# Interface mutations in a minibinder against a hemerythrin-like protein

## The starting design

The starting design is a 71-residue minibinder that lays its first and third helices against a hemerythrin-like metal-binding domain protein from Clostridiaceae.

Target sequence: MLIWKNEYSIGVDMIDKQHEHLFDIGNQAYELLKNELRVDKYDEIVQILEDLRQYTKFHFETEENYMAQINYLQLSDQKMEHENFIKKISDIDFRKLDENPNKYLDDILSFVFGWILDHVLNKDKLIAQNQG

Starting binder sequence: SRQEAIFNLFVPMNAEENGISEETARRLLRENYAAARAEMGDEDVSSEPGYYVLMTKVMFKADAAVEKLNQ

Computed backbone of the complex, before any changes:
Amino acid sequence: MLIWKNEYSIGVDMIDKQHEHLFDIGNQAYELLKNELRVDKYDEIVQILEDLRQYTKFHFETEENYMAQINYLQLSDQKMEHENFIKKISDIDFRKLDENPNKYLDDILSFVFGWILDHVLNKDKLIAQNQG
Amino acid sequence: SRQEAIFNLFVPMNAEENGISEETARRLLRENYAAARAEMGDEDVSSEPGYYVLMTKVMFKADAAVEKLNQ
């Protein structure tokens, strides 16, 4: 389970709330993956992953609009990283369920949230620090 | 290195969250990193996908360790 921590906050309320919502979406999928009593959970997990993909696009647009409003100097770098990540998750076939679908979907989620956490802590935290 | 990048990211945050020194947080993170790395076996953690999967698994190990201490 992805535990939201105050230390993940970057200091921009709307962006912080969206980061929390990303964790909420991810946790819905992780909880289903852990539920060994659900034999028909994979269609539901795939739908959650589709929702996550769409919310991530929306979230990046929100961040980029904020960065543009404050004339953030590294906006172009952030846009490039966002575009590269969106391309990677768009190329993933969530319904390519092999002999080990739990591992396949777990790896997808773990990749996505490893990237998100790294991006938030290493890149997004700088946004508030560079407000003039 | 990717290990040092993960440590730089998590050590200060884990120290603050748990009310412990950074030295103690680093020692515990070594254990969690080793456990996460062992779970991944021969998977290539130098690749971008492998690195981010590893980061998430280290985070899960760290959170599970805290839960056990609070039981």

All structures are predicted, and each effect comes from comparing computed interfaces rather than from measurement.

On binder helix 1, Leu9 and Phe10 rest on target Leu121 and Leu117, respectively. On helix 3, Tyr52, Val53 and Thr56 cover the target helix around Ser110, Phe111 and Gly114, while Phe60 meets target Met1, Leu2 and Tyr30. Salt bridges surround this core, including those from binder Glu17 and Asp63 to target Lys5.

Each step mutates the template, meaning the best binder so far. Residues belong to the binder unless assigned to the target.

## Helices 1 and 3 against the target surface

Step 1 puts methionine in place of both Leu9 and Phe60, and predicted affinity falls sharply. The variant cannot be placed reliably, so its contacts are unknown. Flexible methionines may be poor substitutes for the branched side chain on target Leu121 and the ring beside target Tyr30. The starting design remains the template.

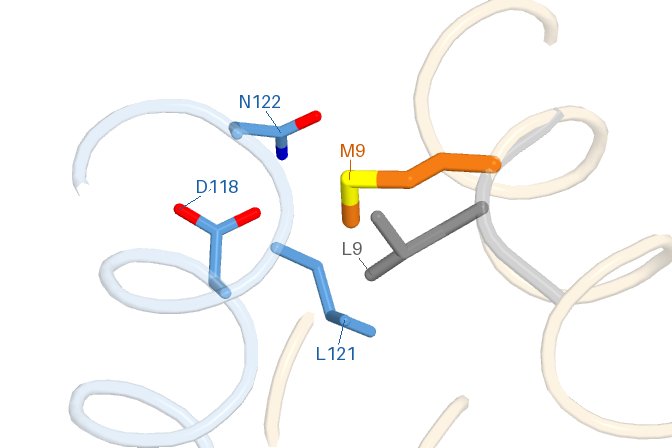
Methionine in place of Leu9 near target Asp118, Leu121 and Asn122, with the old side chain gray, the new one orange and target residues blue. Each close-up shows one of several predicted models, with close polar atoms joined by dashes; the text follows the consensus of the predictions, so the two can differ.

With glutamine in place of Met13 and alanine in place of Glu67 in step 2, predicted affinity rises. Gln13 keeps methionine's contacts with target Glu7 and Leu121 but leaves target Tyr8, and Ala67 gives up a marginal touch on target Ile3. Target Asp118 gains packing from Leu9 and a hydrogen bond from Tyr52. An amide may suit this partly polar edge, although the mutations are not tested separately. Both enter the template.

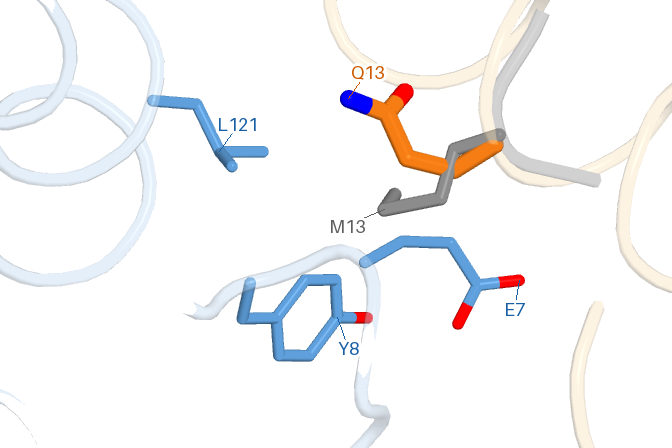
Glutamine in place of Met13, with target Glu7, Tyr8 and Leu121.

Step 3 introduces tyrosine in place of Phe10 and alanine in place of Pro49. Predicted affinity falls steeply. In the template, Phe10 lies on target Leu117 and Pro49 only grazes target Phe111. No dependable binding mode emerges, so contacts cannot show whether the added hydroxyl, the loss of proline's rigidity or their combination is responsible.

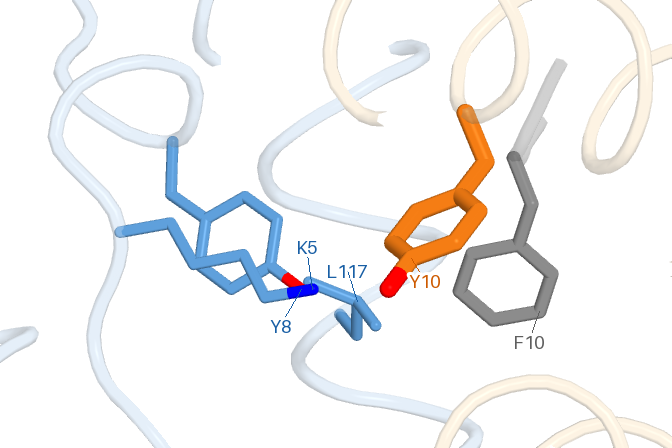
Tyrosine in place of Phe10, with target Lys5, Tyr8 and Leu117.

In step 4, phenylalanine in place of Leu9 and glutamate in place of Val53 bring a large fall in predicted affinity. The binder's position becomes uncertain. Val53 ordinarily sits against target Asp107, Ser110 and Phe111, where a carboxylate could be repelled and partly buried, and a ring may crowd leucine's site on target Asp118 and Leu121.

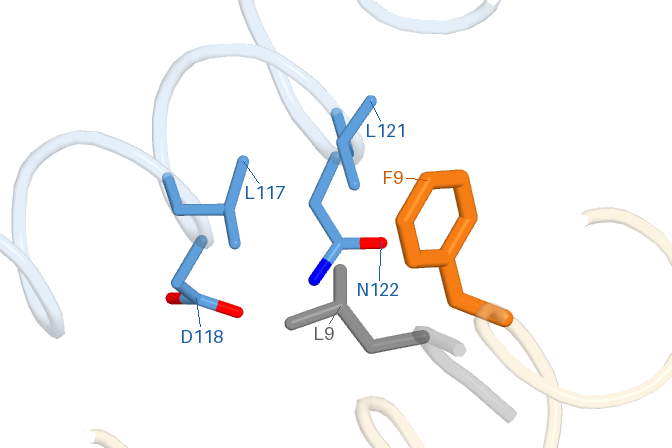
Phenylalanine in place of Leu9, with target Leu117, Asp118, Leu121 and Asn122.

Step 5 pairs lysine in place of Glu48 with isoleucine in place of Phe60, and predicted affinity falls far below the template's. The charge reversal exchanges a salt bridge to target Lys88 for one to target Glu81. Ile60 retains target Tyr30 and reaches target Leu33, but leaves target Met1 and Leu2. The binder shifts and Glu17 loses its bridge to target Lys5; the new contacts apparently do not compensate.

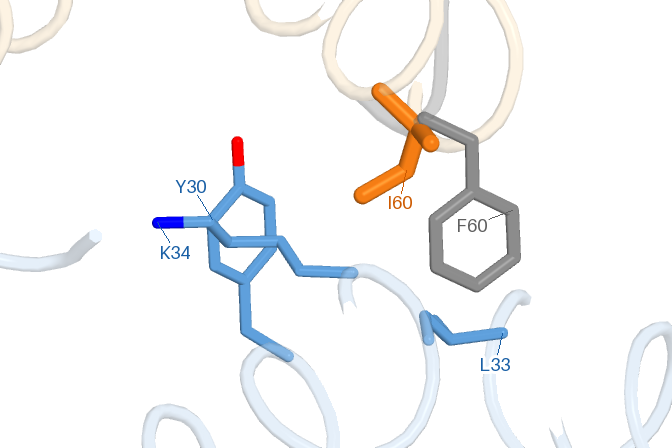
Isoleucine in place of Phe60, with target Tyr30, Leu33 and Lys34.

Threonine in place of Val53 and isoleucine in place of Met59 make up step 6. Predicted affinity falls heavily, with no trustworthy arrangement of the complex. Threonine matches valine's shape but would bring a hydroxyl near target Phe111, while the shorter isoleucine may not reproduce methionine's reach to target Leu117.

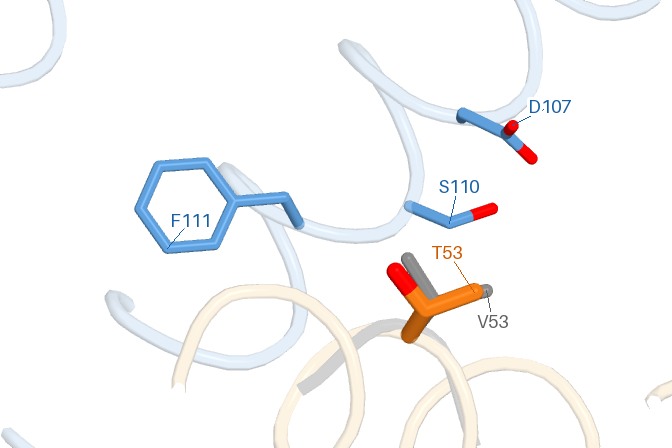
Threonine in place of Val53, with target Asp107, Ser110 and Phe111.

For step 7, with leucine in place of Val53 and glutamine in place of Thr56, predicted affinity falls by a wide margin. In the template, Thr56 hydrogen-bonds to the backbone of target Ser110 and Gly114, and Val53 also touches that serine. Longer side chains may not fit so close an approach, though the variant's placement is too uncertain to confirm this.

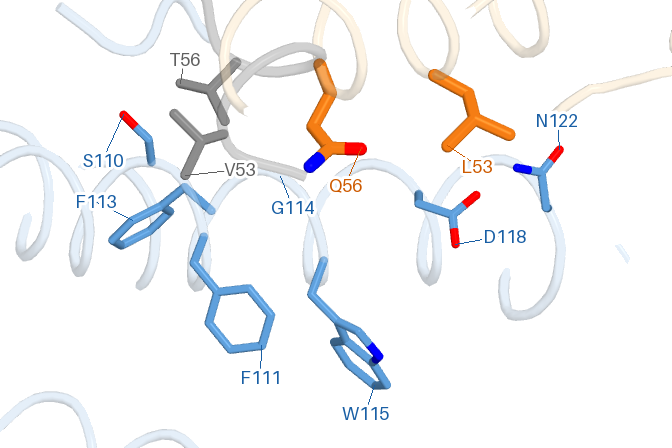
Leucine in place of Val53 and glutamine in place of Thr56, with target Ser110, Phe111, Phe113 and Gly114.

Step 8 combines tryptophan in place of Leu9 with tyrosine in place of Phe10. Predicted affinity falls sharply, and no reliable complex results. Enlarging both neighbours may overfill their patch on target Leu117, Asp118 and Leu121. As in step 3, tyrosine's own effect is not isolated.

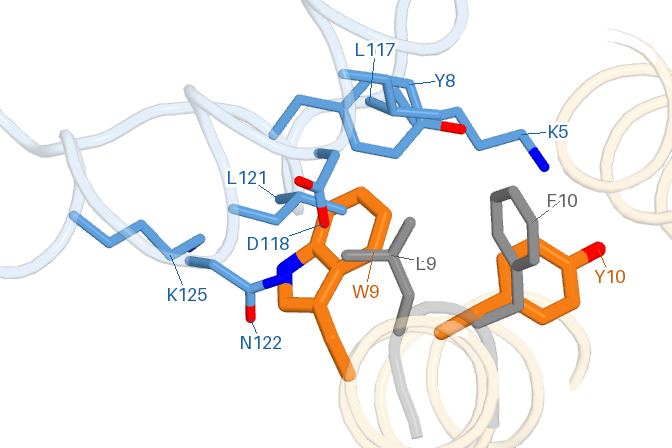
Tryptophan in place of Leu9 and tyrosine in place of Phe10, with target Tyr8, Leu117, Asp118 and Leu121.

## The binder loop and the helical faces

Step 9 carries aspartate in place of Glu43 and tyrosine in place of Met59, and predicted affinity falls greatly. Like glutamate, Asp43 bridges to target Lys103 while lying near the like charge of target Asp107. Residue 59 moves from target Leu117 to target Phe113, Leu9 leaves target Asp118, and Asp63 leaves target Ile3. The bulky ring may be disturbing nearby packing.

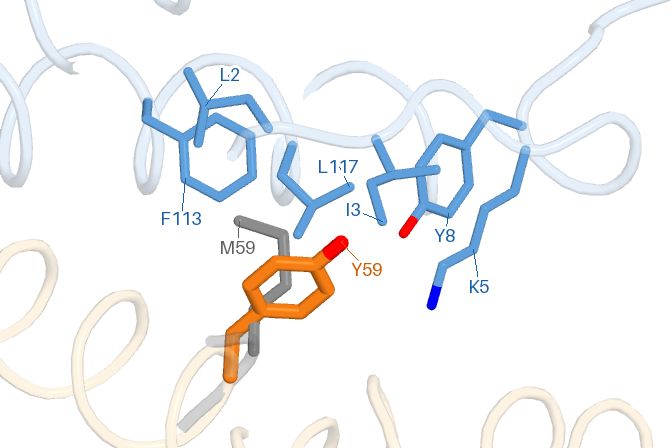
Tyrosine in place of Met59, with target Ile3, Phe113 and Leu117.

With methionine in place of Leu9 and lysine in place of Ala38 in step 10, predicted affinity falls. Met9 meets target Asp118 and Leu121 just as leucine does, and residue 38, on helix 2, has no lasting target contact in either form. The contacts do not explain the decline.

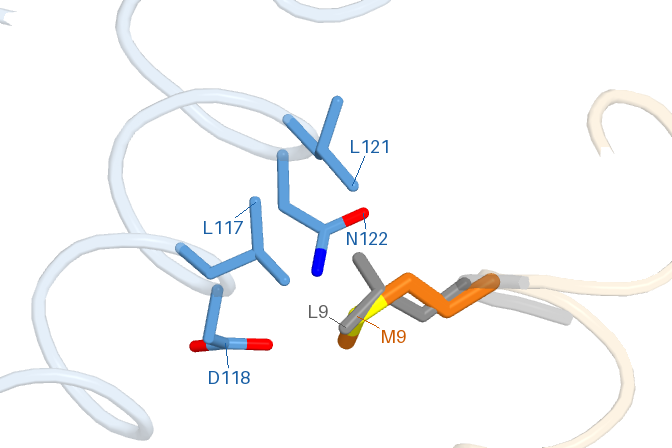
Methionine in place of Leu9, with target Leu117, Asp118, Leu121 and Asn122.

Step 11 sets glycine in place of Gln13 and isoleucine in place of Thr56. The fall in predicted affinity is large. The binder adopts a different orientation, with Gly13 giving up target Glu7 and Leu121 and merely brushing target Ile3 and Lys5. Ile56 contacts target Leu2, Ser110 and Phe113 but lacks the hydroxyl that bonds to the target backbone. Glycine may also loosen helix 1.

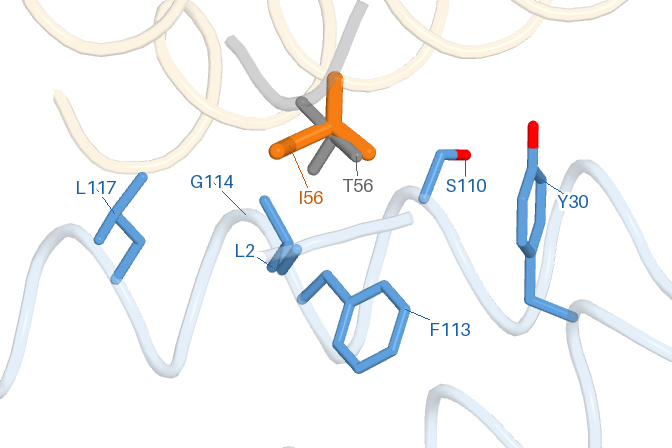
Isoleucine in place of Thr56, with target Leu2, Ser110, Phe113 and Gly114.

When step 12 puts lysine in place of Glu43 and alanine in place of Val53, predicted affinity falls steeply. The binder finds no well-defined position. Lysine would turn the attraction to target Lys103 into repulsion, and alanine probably underfills valine's site on target Asp107, Ser110 and Phe111.

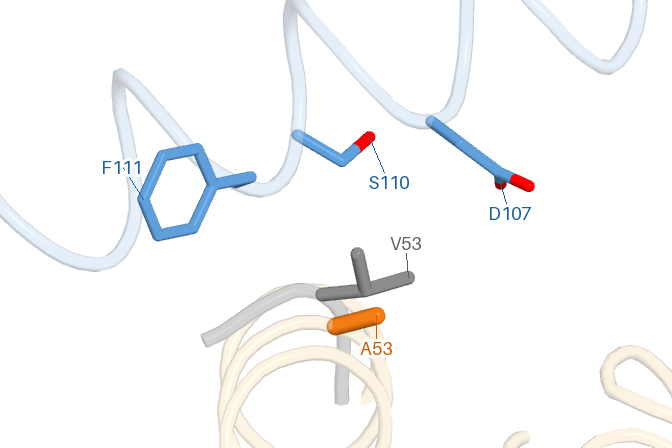
Alanine in place of Val53, with target Asp107, Ser110 and Phe111.

## Helix 1 and the target's N-terminal segment

In step 13, proline in place of Leu9 accompanies glutamate in place of Asp63, and predicted affinity falls heavily. Whereas Asp63 meets target Ile3 and Lys5, Glu63 lies against target Met1 and Ile3 and hydrogen-bonds to that methionine's backbone. Pro9 loses leucine's contacts, Phe10 leaves target Leu117, and Glu17 leaves target Lys5. Proline lacks a backbone amide hydrogen and plausibly distorts helix 1.

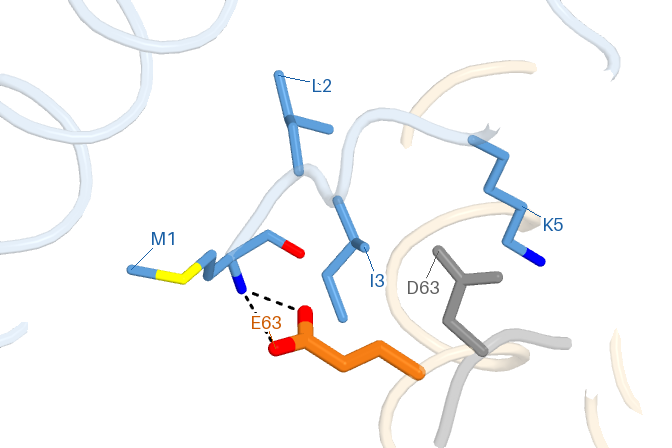
Glutamate in place of Asp63, with target Met1, Leu2, Ile3 and Lys5.

Step 14 introduces tyrosine in place of Phe10 and glutamate in place of Pro12. Predicted affinity rises sharply. Tyr10 keeps target Leu117 and adds target Phe113. Pro12 has no stable contact, whereas Glu12 rests against target Tyr8 and hydrogen-bonds to it, despite the nearby charge of target Glu7.

The binder shifts, so that Arg2 forms a salt bridge with target Asp118 and the Ala5 backbone bonds to target Asn122, while Glu17 releases target Lys5. Since Tyr10 also appears in steps 3 and 8, context evidently matters: removing proline may let a more regular helix accommodate it. Both mutations are carried forward.

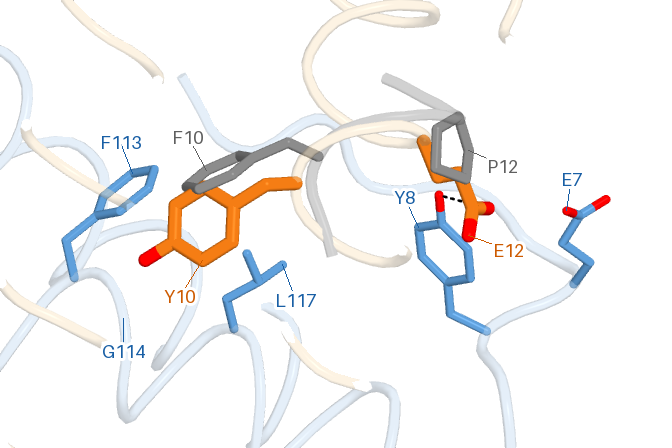
Tyrosine in place of Phe10 and glutamate in place of Pro12, with target Glu7, Tyr8, Phe113 and Leu117.

Leucine in place of Arg2 and glutamine in place of Pro49 follow in step 15, and predicted affinity falls. Leu2 escapes the like charge of target Lys123 but forfeits the bridge to target Asp118. Residue 49 trades target Lys88 and Phe111 for target Trp115. Ala5 and Glu12 also lose their hydrogen bonds to the target, suggesting a less securely seated helix 1.

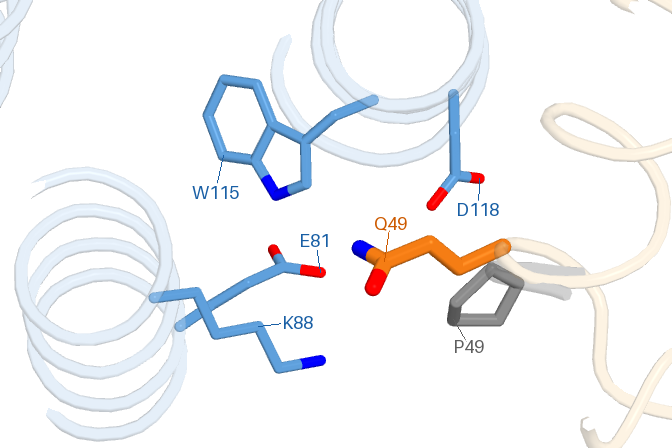
Glutamine in place of Pro49, with target Glu81, Lys88, Trp115 and Asp118.

Step 16, with glutamine in place of Leu9 and tyrosine in place of Glu16, gives a large fall in predicted affinity. Leu9 now nestles among target Leu117, Asp118, Leu121 and Asn122, but Gln9 only skims target Leu121, probably because an amide suits this site poorly. Tyr16 keeps target Ile3 but loses the salt bridge to target Lys5. The binder moves, and the Arg2 bridge breaks too.

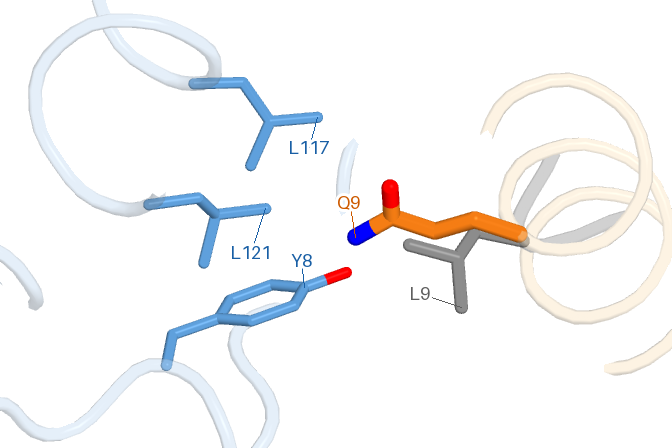
Glutamine in place of Leu9, with target Tyr8, Leu117 and Leu121.

## Helix 3 around target Tyr30

Step 17 puts alanine in place of Glu17 and leucine in place of Phe60. Predicted affinity rises. Ala17 surrenders hydrogen bonds to target Met1 and Tyr30 and rests on target Ile3. Leu60 preserves the contacts with target Tyr30, Leu33 and Lys34. That tyrosine now bonds to the backbone of Met59 and Leu60 and touches Thr56, so the smaller side chains may together let it settle against helix 3. Both mutations join the template.

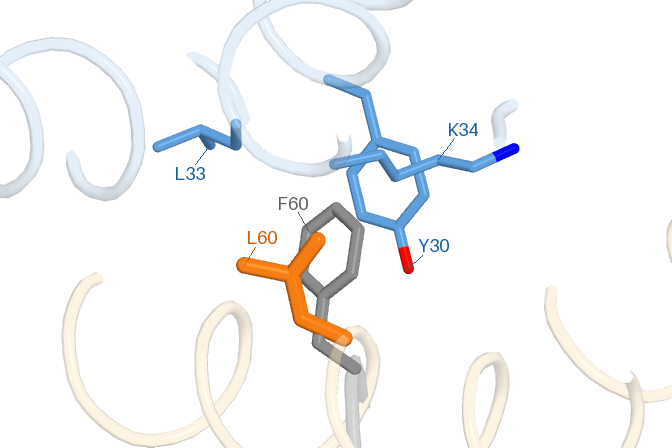
Leucine in place of Phe60, with target Tyr30, Leu33 and Lys34.

With lysine in place of Leu9 and histidine in place of Met59 in step 18, predicted affinity falls greatly. Of leucine's partners, Lys9 retains only target Leu121. His59 abandons target Tyr30 and Phe113 for target Leu2 and a hydrogen bond to the backbone of target Met1. The binder shifts and loses the Arg2 bridge, consistent with polar side chains fitting poorly in largely nonpolar sites.

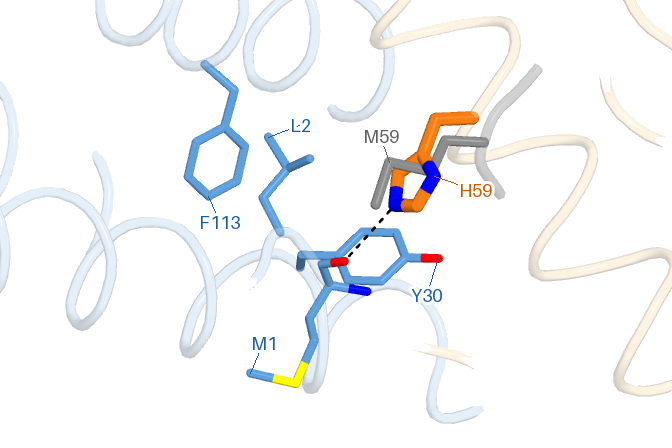
Histidine in place of Met59, with target Met1, Leu2, Tyr30 and Phe113.

Step 19 tests aspartate in place of Thr56 and alanine in place of Leu60, and predicted affinity falls steeply. Asp56 hydrogen-bonds to target Ser110, but loses threonine's packing on target Tyr30 and Phe113 and brings a negative charge near target Asp106. Ala60 seems too short to hold any of leucine's contacts.

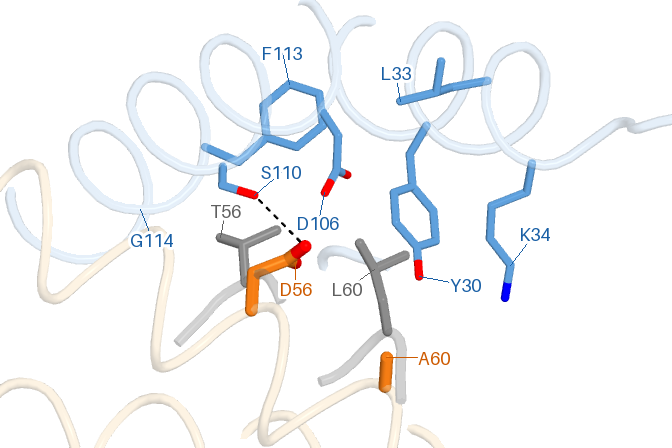
Aspartate in place of Thr56 and alanine in place of Leu60, with target Tyr30, Leu33, Asp106, Ser110 and Phe113.

## The interface as a whole

The best design is the template from step 17, whose predicted affinity is far above that of the start. Its new residues are Tyr10, Glu12, Gln13, Ala17, Leu60 and Ala67.

Final binder sequence: SRQEAIFNLYVEQNAEANGISEETARRLLRENYAAARAEMGDEDVSSEPGYYVLMTKVMLKADAAVAKLNQ

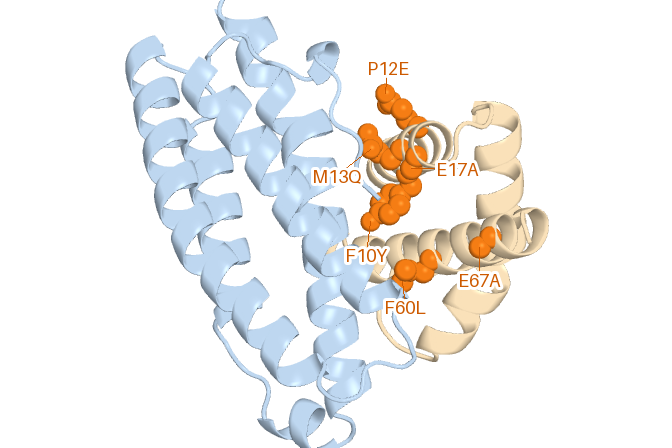
The final complex, with the target pale blue, the binder pale orange and side chains that differ from the start as orange spheres.

Because every step changes two residues, preferences at single positions are inferences. On helix 1, the predictions favor leucine at position 9 against target Leu117 and Leu121, and an aromatic ring at 10 beside target Phe113. They also favor hydrogen-bonding side chains at 12 and 13 near target Tyr8, and a small residue at 17 against target Ile3.

On helix 3, they favor compact Val53 and Thr56 around target Ser110, with nonpolar Met59 and Leu60 around target Tyr30. Tyr52, which is never varied, covers target Phe111, Gly114 and Trp115 and hydrogen-bonds to target Asp118. At the rim, the favored design pairs Arg2 with target Asp118, Glu12 with target Lys5, Glu43 with target Lys103 and Glu48 with target Lys123.

The predictions argue against proline or glycine in the middle of helix 1, against changing the size or polarity of residues 9, 53, 56 and 59, and against reversing the charges at 43 and 48. A new hydrogen bond or salt bridge seldom appears to repay the loss of close packing on this target.